User: The target is a helix-turn-helix domain-containing protein: MLAYGFDLDTNMNFEERLLRALDEAGISQSELGRRVGVNSQTVSNWCNTGNFPRKEKLALFPEALGKPLYWFFLTDEEESYLKATSESKTVLNEKQAALLEIFDQLPEVEQTRFIELASNRLEELDKFMAEFLSKRKIEPSPTKD

The starting design is a 63-residue minibinder: MSGFPFEEVERSARLYGEEGLIHFRIYLRIKRLLGEPLDVESFRAFLREFLRYRARVRRRRAR

Where do they meet?

Reply: The binder's second helix lies across target F52, Y70, F73, Y81 and L82, with binder R25 and R29 forming salt bridges to target E78. Its first helix reaches target M129, L133 and R136, and its third touches target P68, Y70 and D126, among others. All structures and changes in binding here are computed, not measured.

User: What does E8Y/I22F do to the binder?

Reply: Predicted affinity falls. In the parent sequence, E8 forms a salt bridge with target R136, and I22 nestles against target E78, Y81 and L82. The variant cannot be placed reliably, so lost charge pairing and crowding by the new rings are only possible explanations.

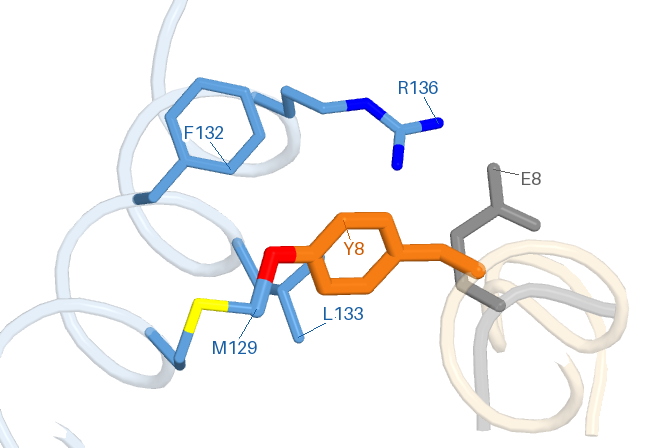
E8Y near target M129, F132, L133 and R136, with the old side chain gray, the new one orange and target residues blue. Only one of the repeated predictions is pictured each time, with dashes for its possible hydrogen bonds; the text follows the consensus of the predictions, so the two can differ.

User: And F6Y?

Reply: Predicted affinity is about the same. Binder F6 touches target A3 and Y4, whereas the tyrosine finds no lasting partner, suggesting that this contact contributes little.

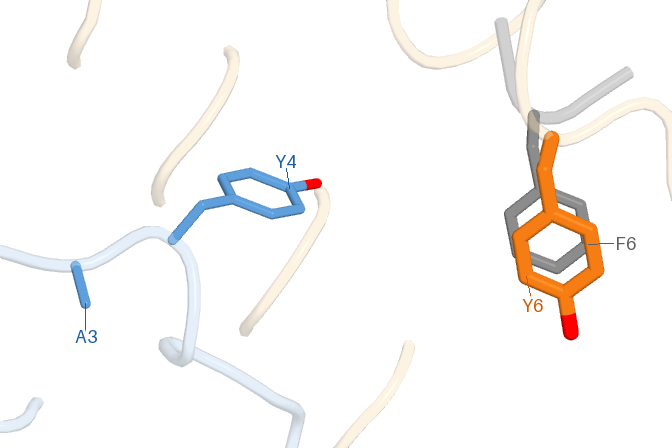
F6Y beside target A3 and Y4.

User: What about E8D?

Reply: It leaves predicted affinity essentially unchanged. The shorter acid keeps the salt bridge to target R136 and trades target L133 for F132. Either acid seems to suit this position, and the parent sequence keeps E8.

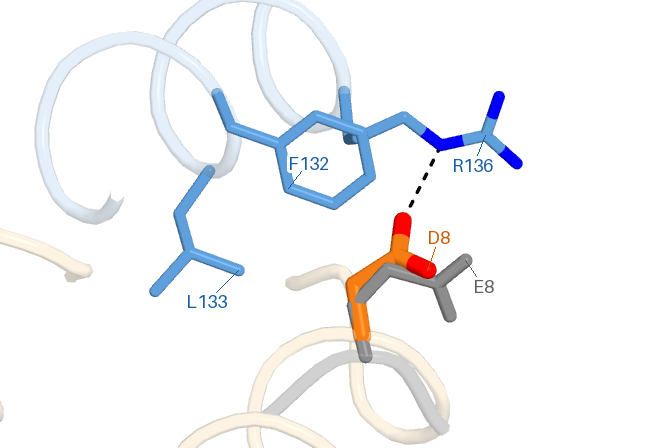
E8D with target F132, L133 and R136.

User: How does V40L/R48K fare?

Reply: Predicted affinity holds level. Leucine meets target L133 as valine does, and K48 forms a salt bridge with target D126, which R48 only grazes. Binder V9 loses target L133. Both substitutions preserve the side chain's character, which may explain the tolerance.

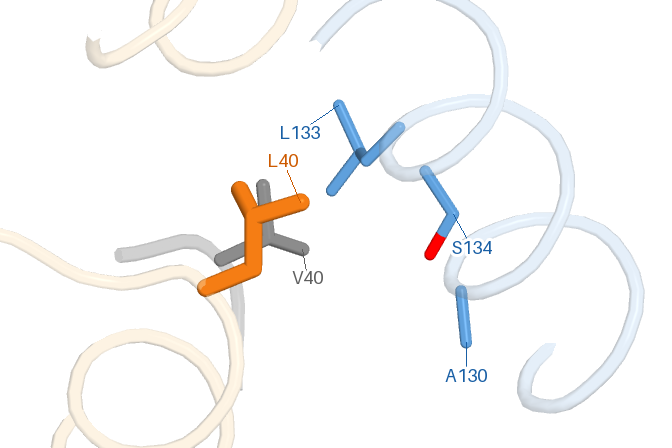
V40L near target A130, L133 and S134.

User: And I26V/Y53E?

Reply: Predicted affinity rises sharply, and this variant becomes the parent sequence. The smaller V26 stays against target Y70 and F73 but gives up L74, while E53 touches target P68 and Y70 as the tyrosine does. The binder shifts: its E19 gains a hydrogen bond to target T85, its R54 gains one to the backbone of target L82, and its R58 leaves the like-charged target K89. Smaller side chains may allow a better seating, though neither substitution can be credited alone.

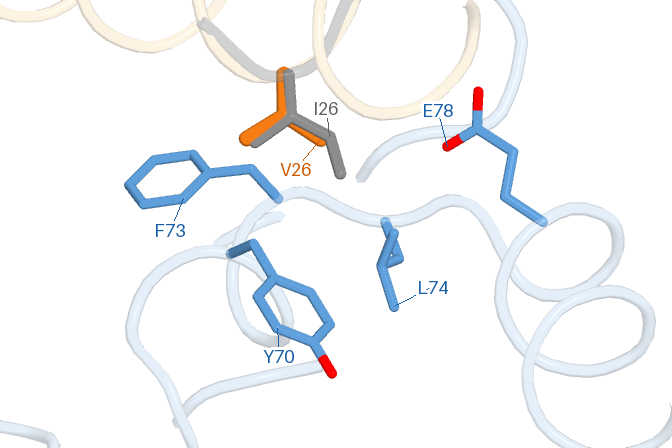
I26V among target Y70, F73, L74 and E78.

User: What happens with E19K/L34Y?

Reply: The pair lowers predicted affinity. K19 loses the hydrogen bond to target T85 and only brushes target Y81 and L82. Y34 leaves target F52 for target R54 and L58, keeping K55 and bonding to the backbone of P53. The binder moves, and its E53 loses target Y70. The new contacts apparently fail to repay those losses.

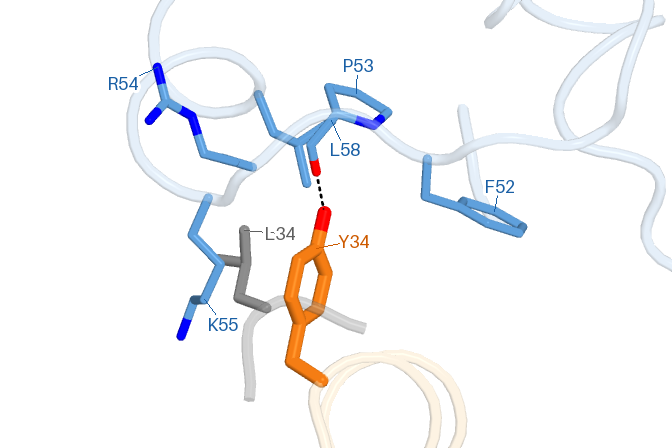
L34Y with target F52, P53, R54, K55 and L58.

User: And E18L?

Reply: Predicted affinity falls. Leucine rests against target Y81 just as glutamate does, but elsewhere binder E19 loses its bond to target T85, and binder E53 and R54 lose packing against target Y70 and L82, respectively. The cost may therefore be indirect.

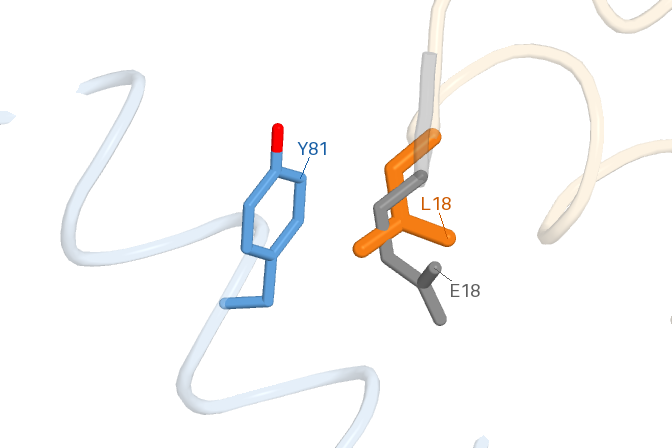
E18L beside target Y81.

User: What does L34E do?

Reply: It brings a fall in predicted affinity. L34 lies against target F52 and K55, and glutamate scarcely reaches either, despite the lysine's opposite charge. Since tyrosine here also loses target F52, a nonpolar side chain that fits against that ring seems preferred.

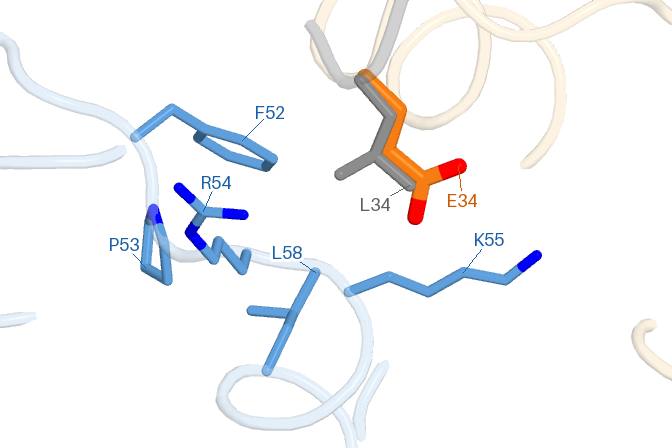
L34E near target F52, P53, R54, K55 and L58.

User: How about S2D/V40E?

Reply: There is no appreciable change in predicted affinity. Binder position 2, in a loop, has no stable partner either way. E40 only skims target L133 and K137, so the valine's contact with L133 looks dispensable.

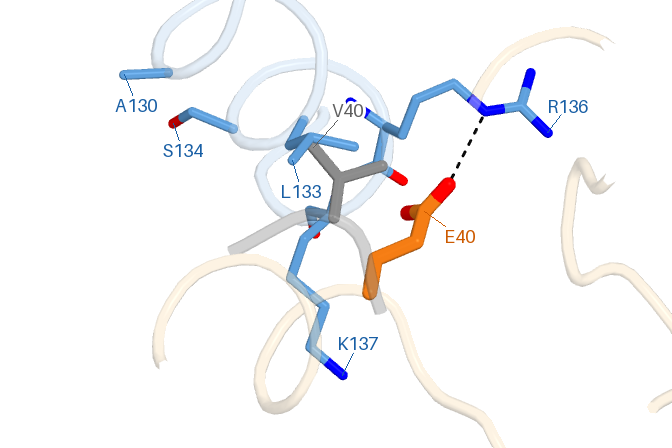
V40E with target A130, L133, S134, R136 and K137.

User: And V9W/R29Y?

Reply: Predicted affinity falls steeply. In the parent sequence, V9 merely grazes target L133, but R29 bonds to the backbones of target L8 and F73, touches target M12 and pairs with target E78. Tyrosine cannot reproduce that charged network, a plausible cause. However, the variant has no dependable modelled placement, and the bulky tryptophan may also contribute.

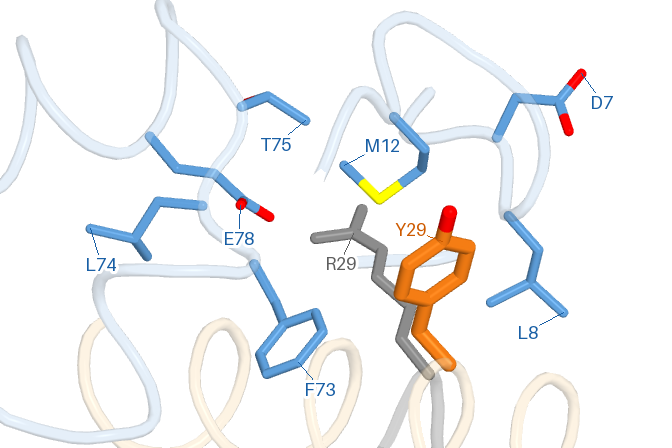
R29Y among target D7, L8, M12, F73, L74, T75 and E78.

User: What comes of F6R/R48E?

Reply: Predicted affinity rises, and both substitutions join the parent sequence. Binder F6 gives up target Y4, and binder R48 its salt bridge to target D126, with neither replacement finding a steady partner. The binder shifts, and its R44 also loses target D126. These lost contacts do not explain the gain.

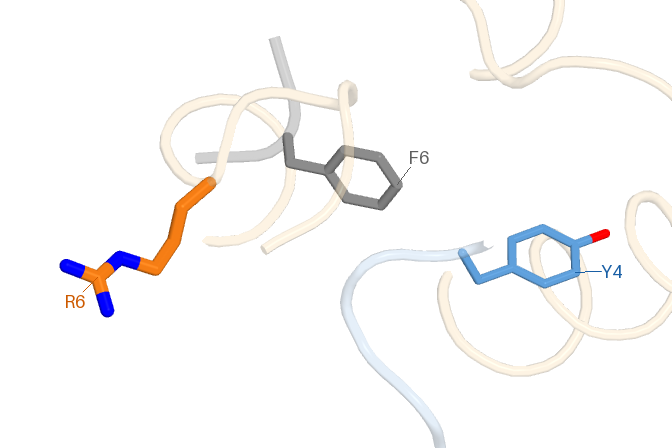
F6R beside target Y4.

User: And E19V/R29W?

Reply: The result is a large fall in predicted affinity. V19 still touches target L82 but cannot hydrogen-bond to target T85. W29 lies against target L8, M12 and F73 in a shifted pose, without arginine's salt bridge to target E78 or its bond to the F73 backbone. Nonpolar contact seems a poor exchange for these polar links, though the two effects cannot be separated.

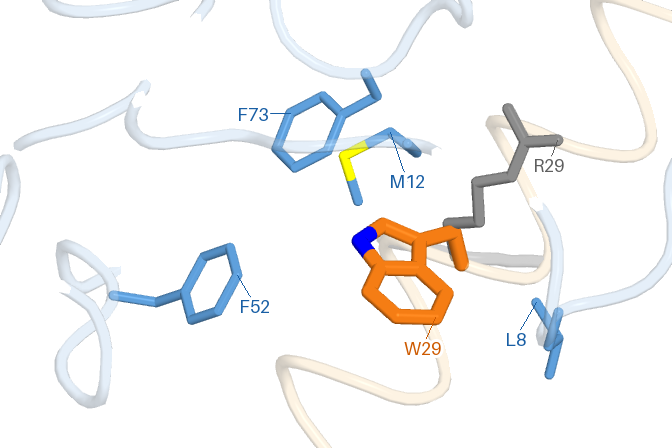
R29W with target L8, M12, F52 and F73, the old binder overlaid on the new pose.

User: What about S2D alone?

Reply: Predicted affinity stays about where it is. Neither serine nor aspartate engages the target consistently from this loop, and the parent sequence keeps S2.

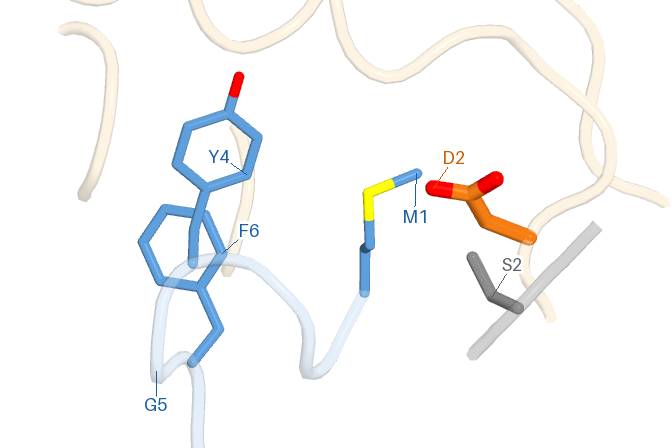
S2D near target M1, Y4, G5 and F6.

User: How does R25L/I30Y fare?

Reply: Predicted affinity goes down. L25 touches target F6 but forfeits the salt bridge to target E78. Y30 keeps isoleucine's contact with target F73 and adds target L58 and L69, while binder K31 comes near the like-charged target K55. Poorer electrostatics may outweigh the added packing.

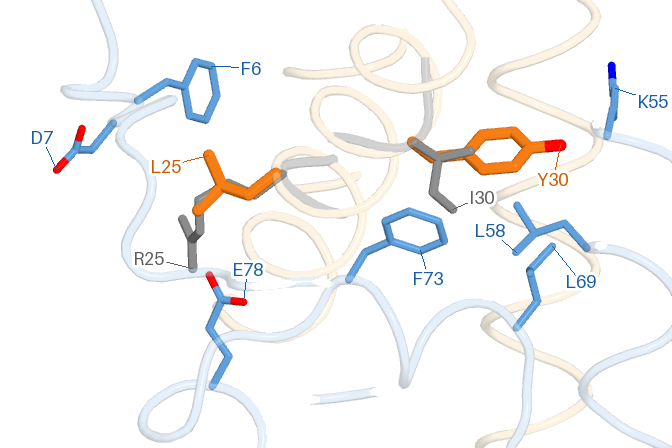
R25L/I30Y with target F6, D7, K55, L58, L69, F73 and E78, the old binder overlaid on the new pose.

User: And E53R/R54F?

Reply: Predicted affinity drops sharply. R53 keeps target P68 but loses target Y70. Binder R54 hydrogen-bonds to target T85, S86 and the backbone of L82, whereas phenylalanine, with no side-chain donor, only brushes S86. Losing those bonds probably matters, although the charge reversal at binder position 53 could too.

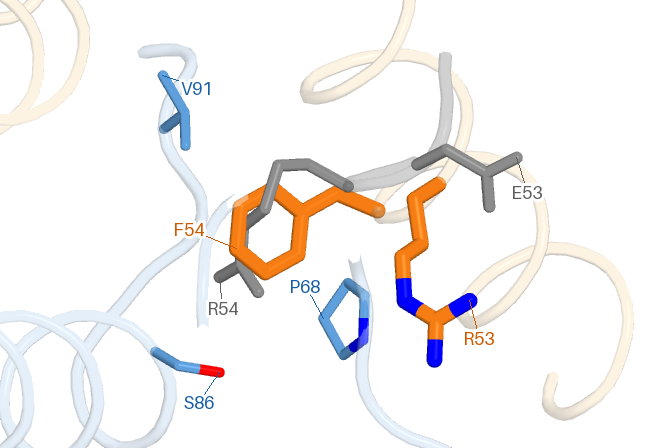
E53R/R54F with target P68, S86 and V91, the old binder overlaid on the new pose.

User: What does H23A do?

Reply: It raises predicted affinity and enters the parent sequence. Neither histidine nor alanine holds a steady target contact, so the contacts offer no direct explanation. The pose changes, and removing bulk from the second helix may let the binder settle better.

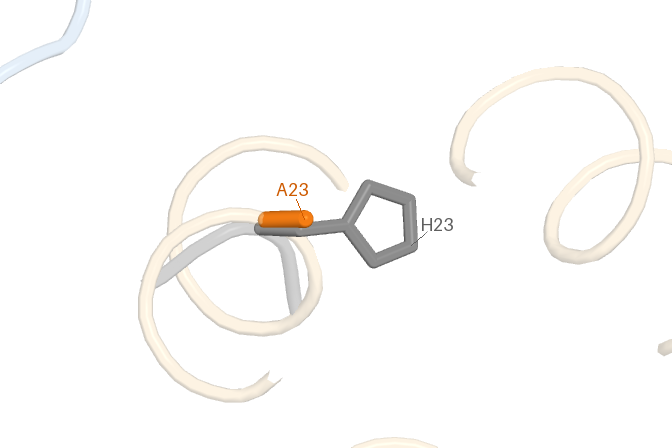
H23A, with the old binder overlaid on the new pose and no target residue close enough to draw.

User: And Y16V/E19I?

Reply: Predicted affinity falls a long way. In the parent sequence, Y16 hydrogen-bonds to target D126, while valine makes no lasting contact. Binder position 19 moves from target L82 to Y81 as the pose shifts, and binder R54 loses its bond to target S86. Either substitution could be responsible, as each replaces a polar group with a branched hydrocarbon.

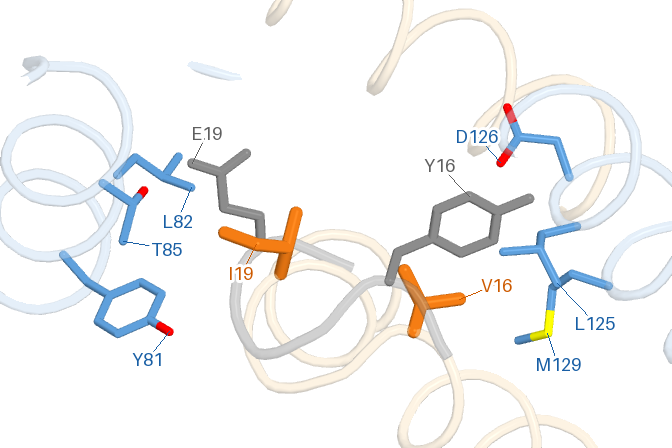
Y16V/E19I with target Y81, L82, T85, L125, D126 and M129.

User: Which design comes out best overall?

Reply: The one carrying F6R/H23A/I26V/R48E/Y53E, with predicted affinity far above the start and a confidently modelled interface: MSGFPREEVERSARLYGEEGLIAFRVYLRIKRLLGEPLDVESFRAFLEEFLRERARVRRRRAR

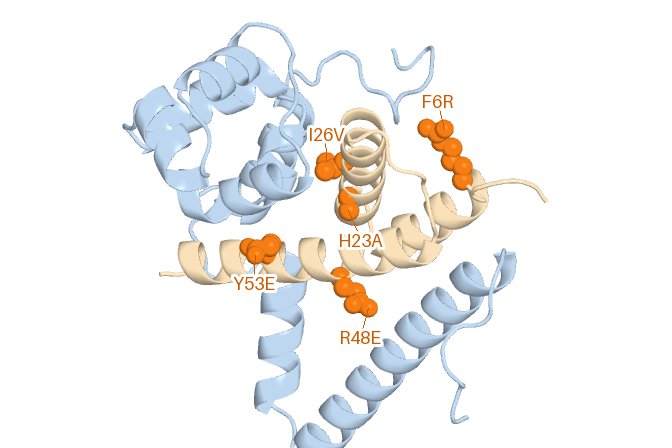
The final complex, with the target pale blue, the binder pale orange and side chains that differ from the start as orange spheres.

User: What does this target want from a binder?

Reply: The predictions favor a second helix with moderately sized nonpolar side chains: I22 against target Y81 and L82, V26 and I30 against target F73, and L33 and L34 against target F52. Around these, they favor binder R25 and R29 paired with target E78, binder R54 donating hydrogen bonds to target L82 and S86, and binder Y16 reaching target D126, though much of this evidence comes from paired substitutions.

They also favor glutamates at binder positions 18, 19 and 53, alanine at 23, and R6 together with E48. Binder positions 2 and 40 tolerate the changes tried, and position 8 accepts either acid. The predictions argue against exchanging the binder's arginines at 25, 29 and 54 for aromatic or aliphatic residues, making 18 or 19 hydrophobic, or putting an acid at 34.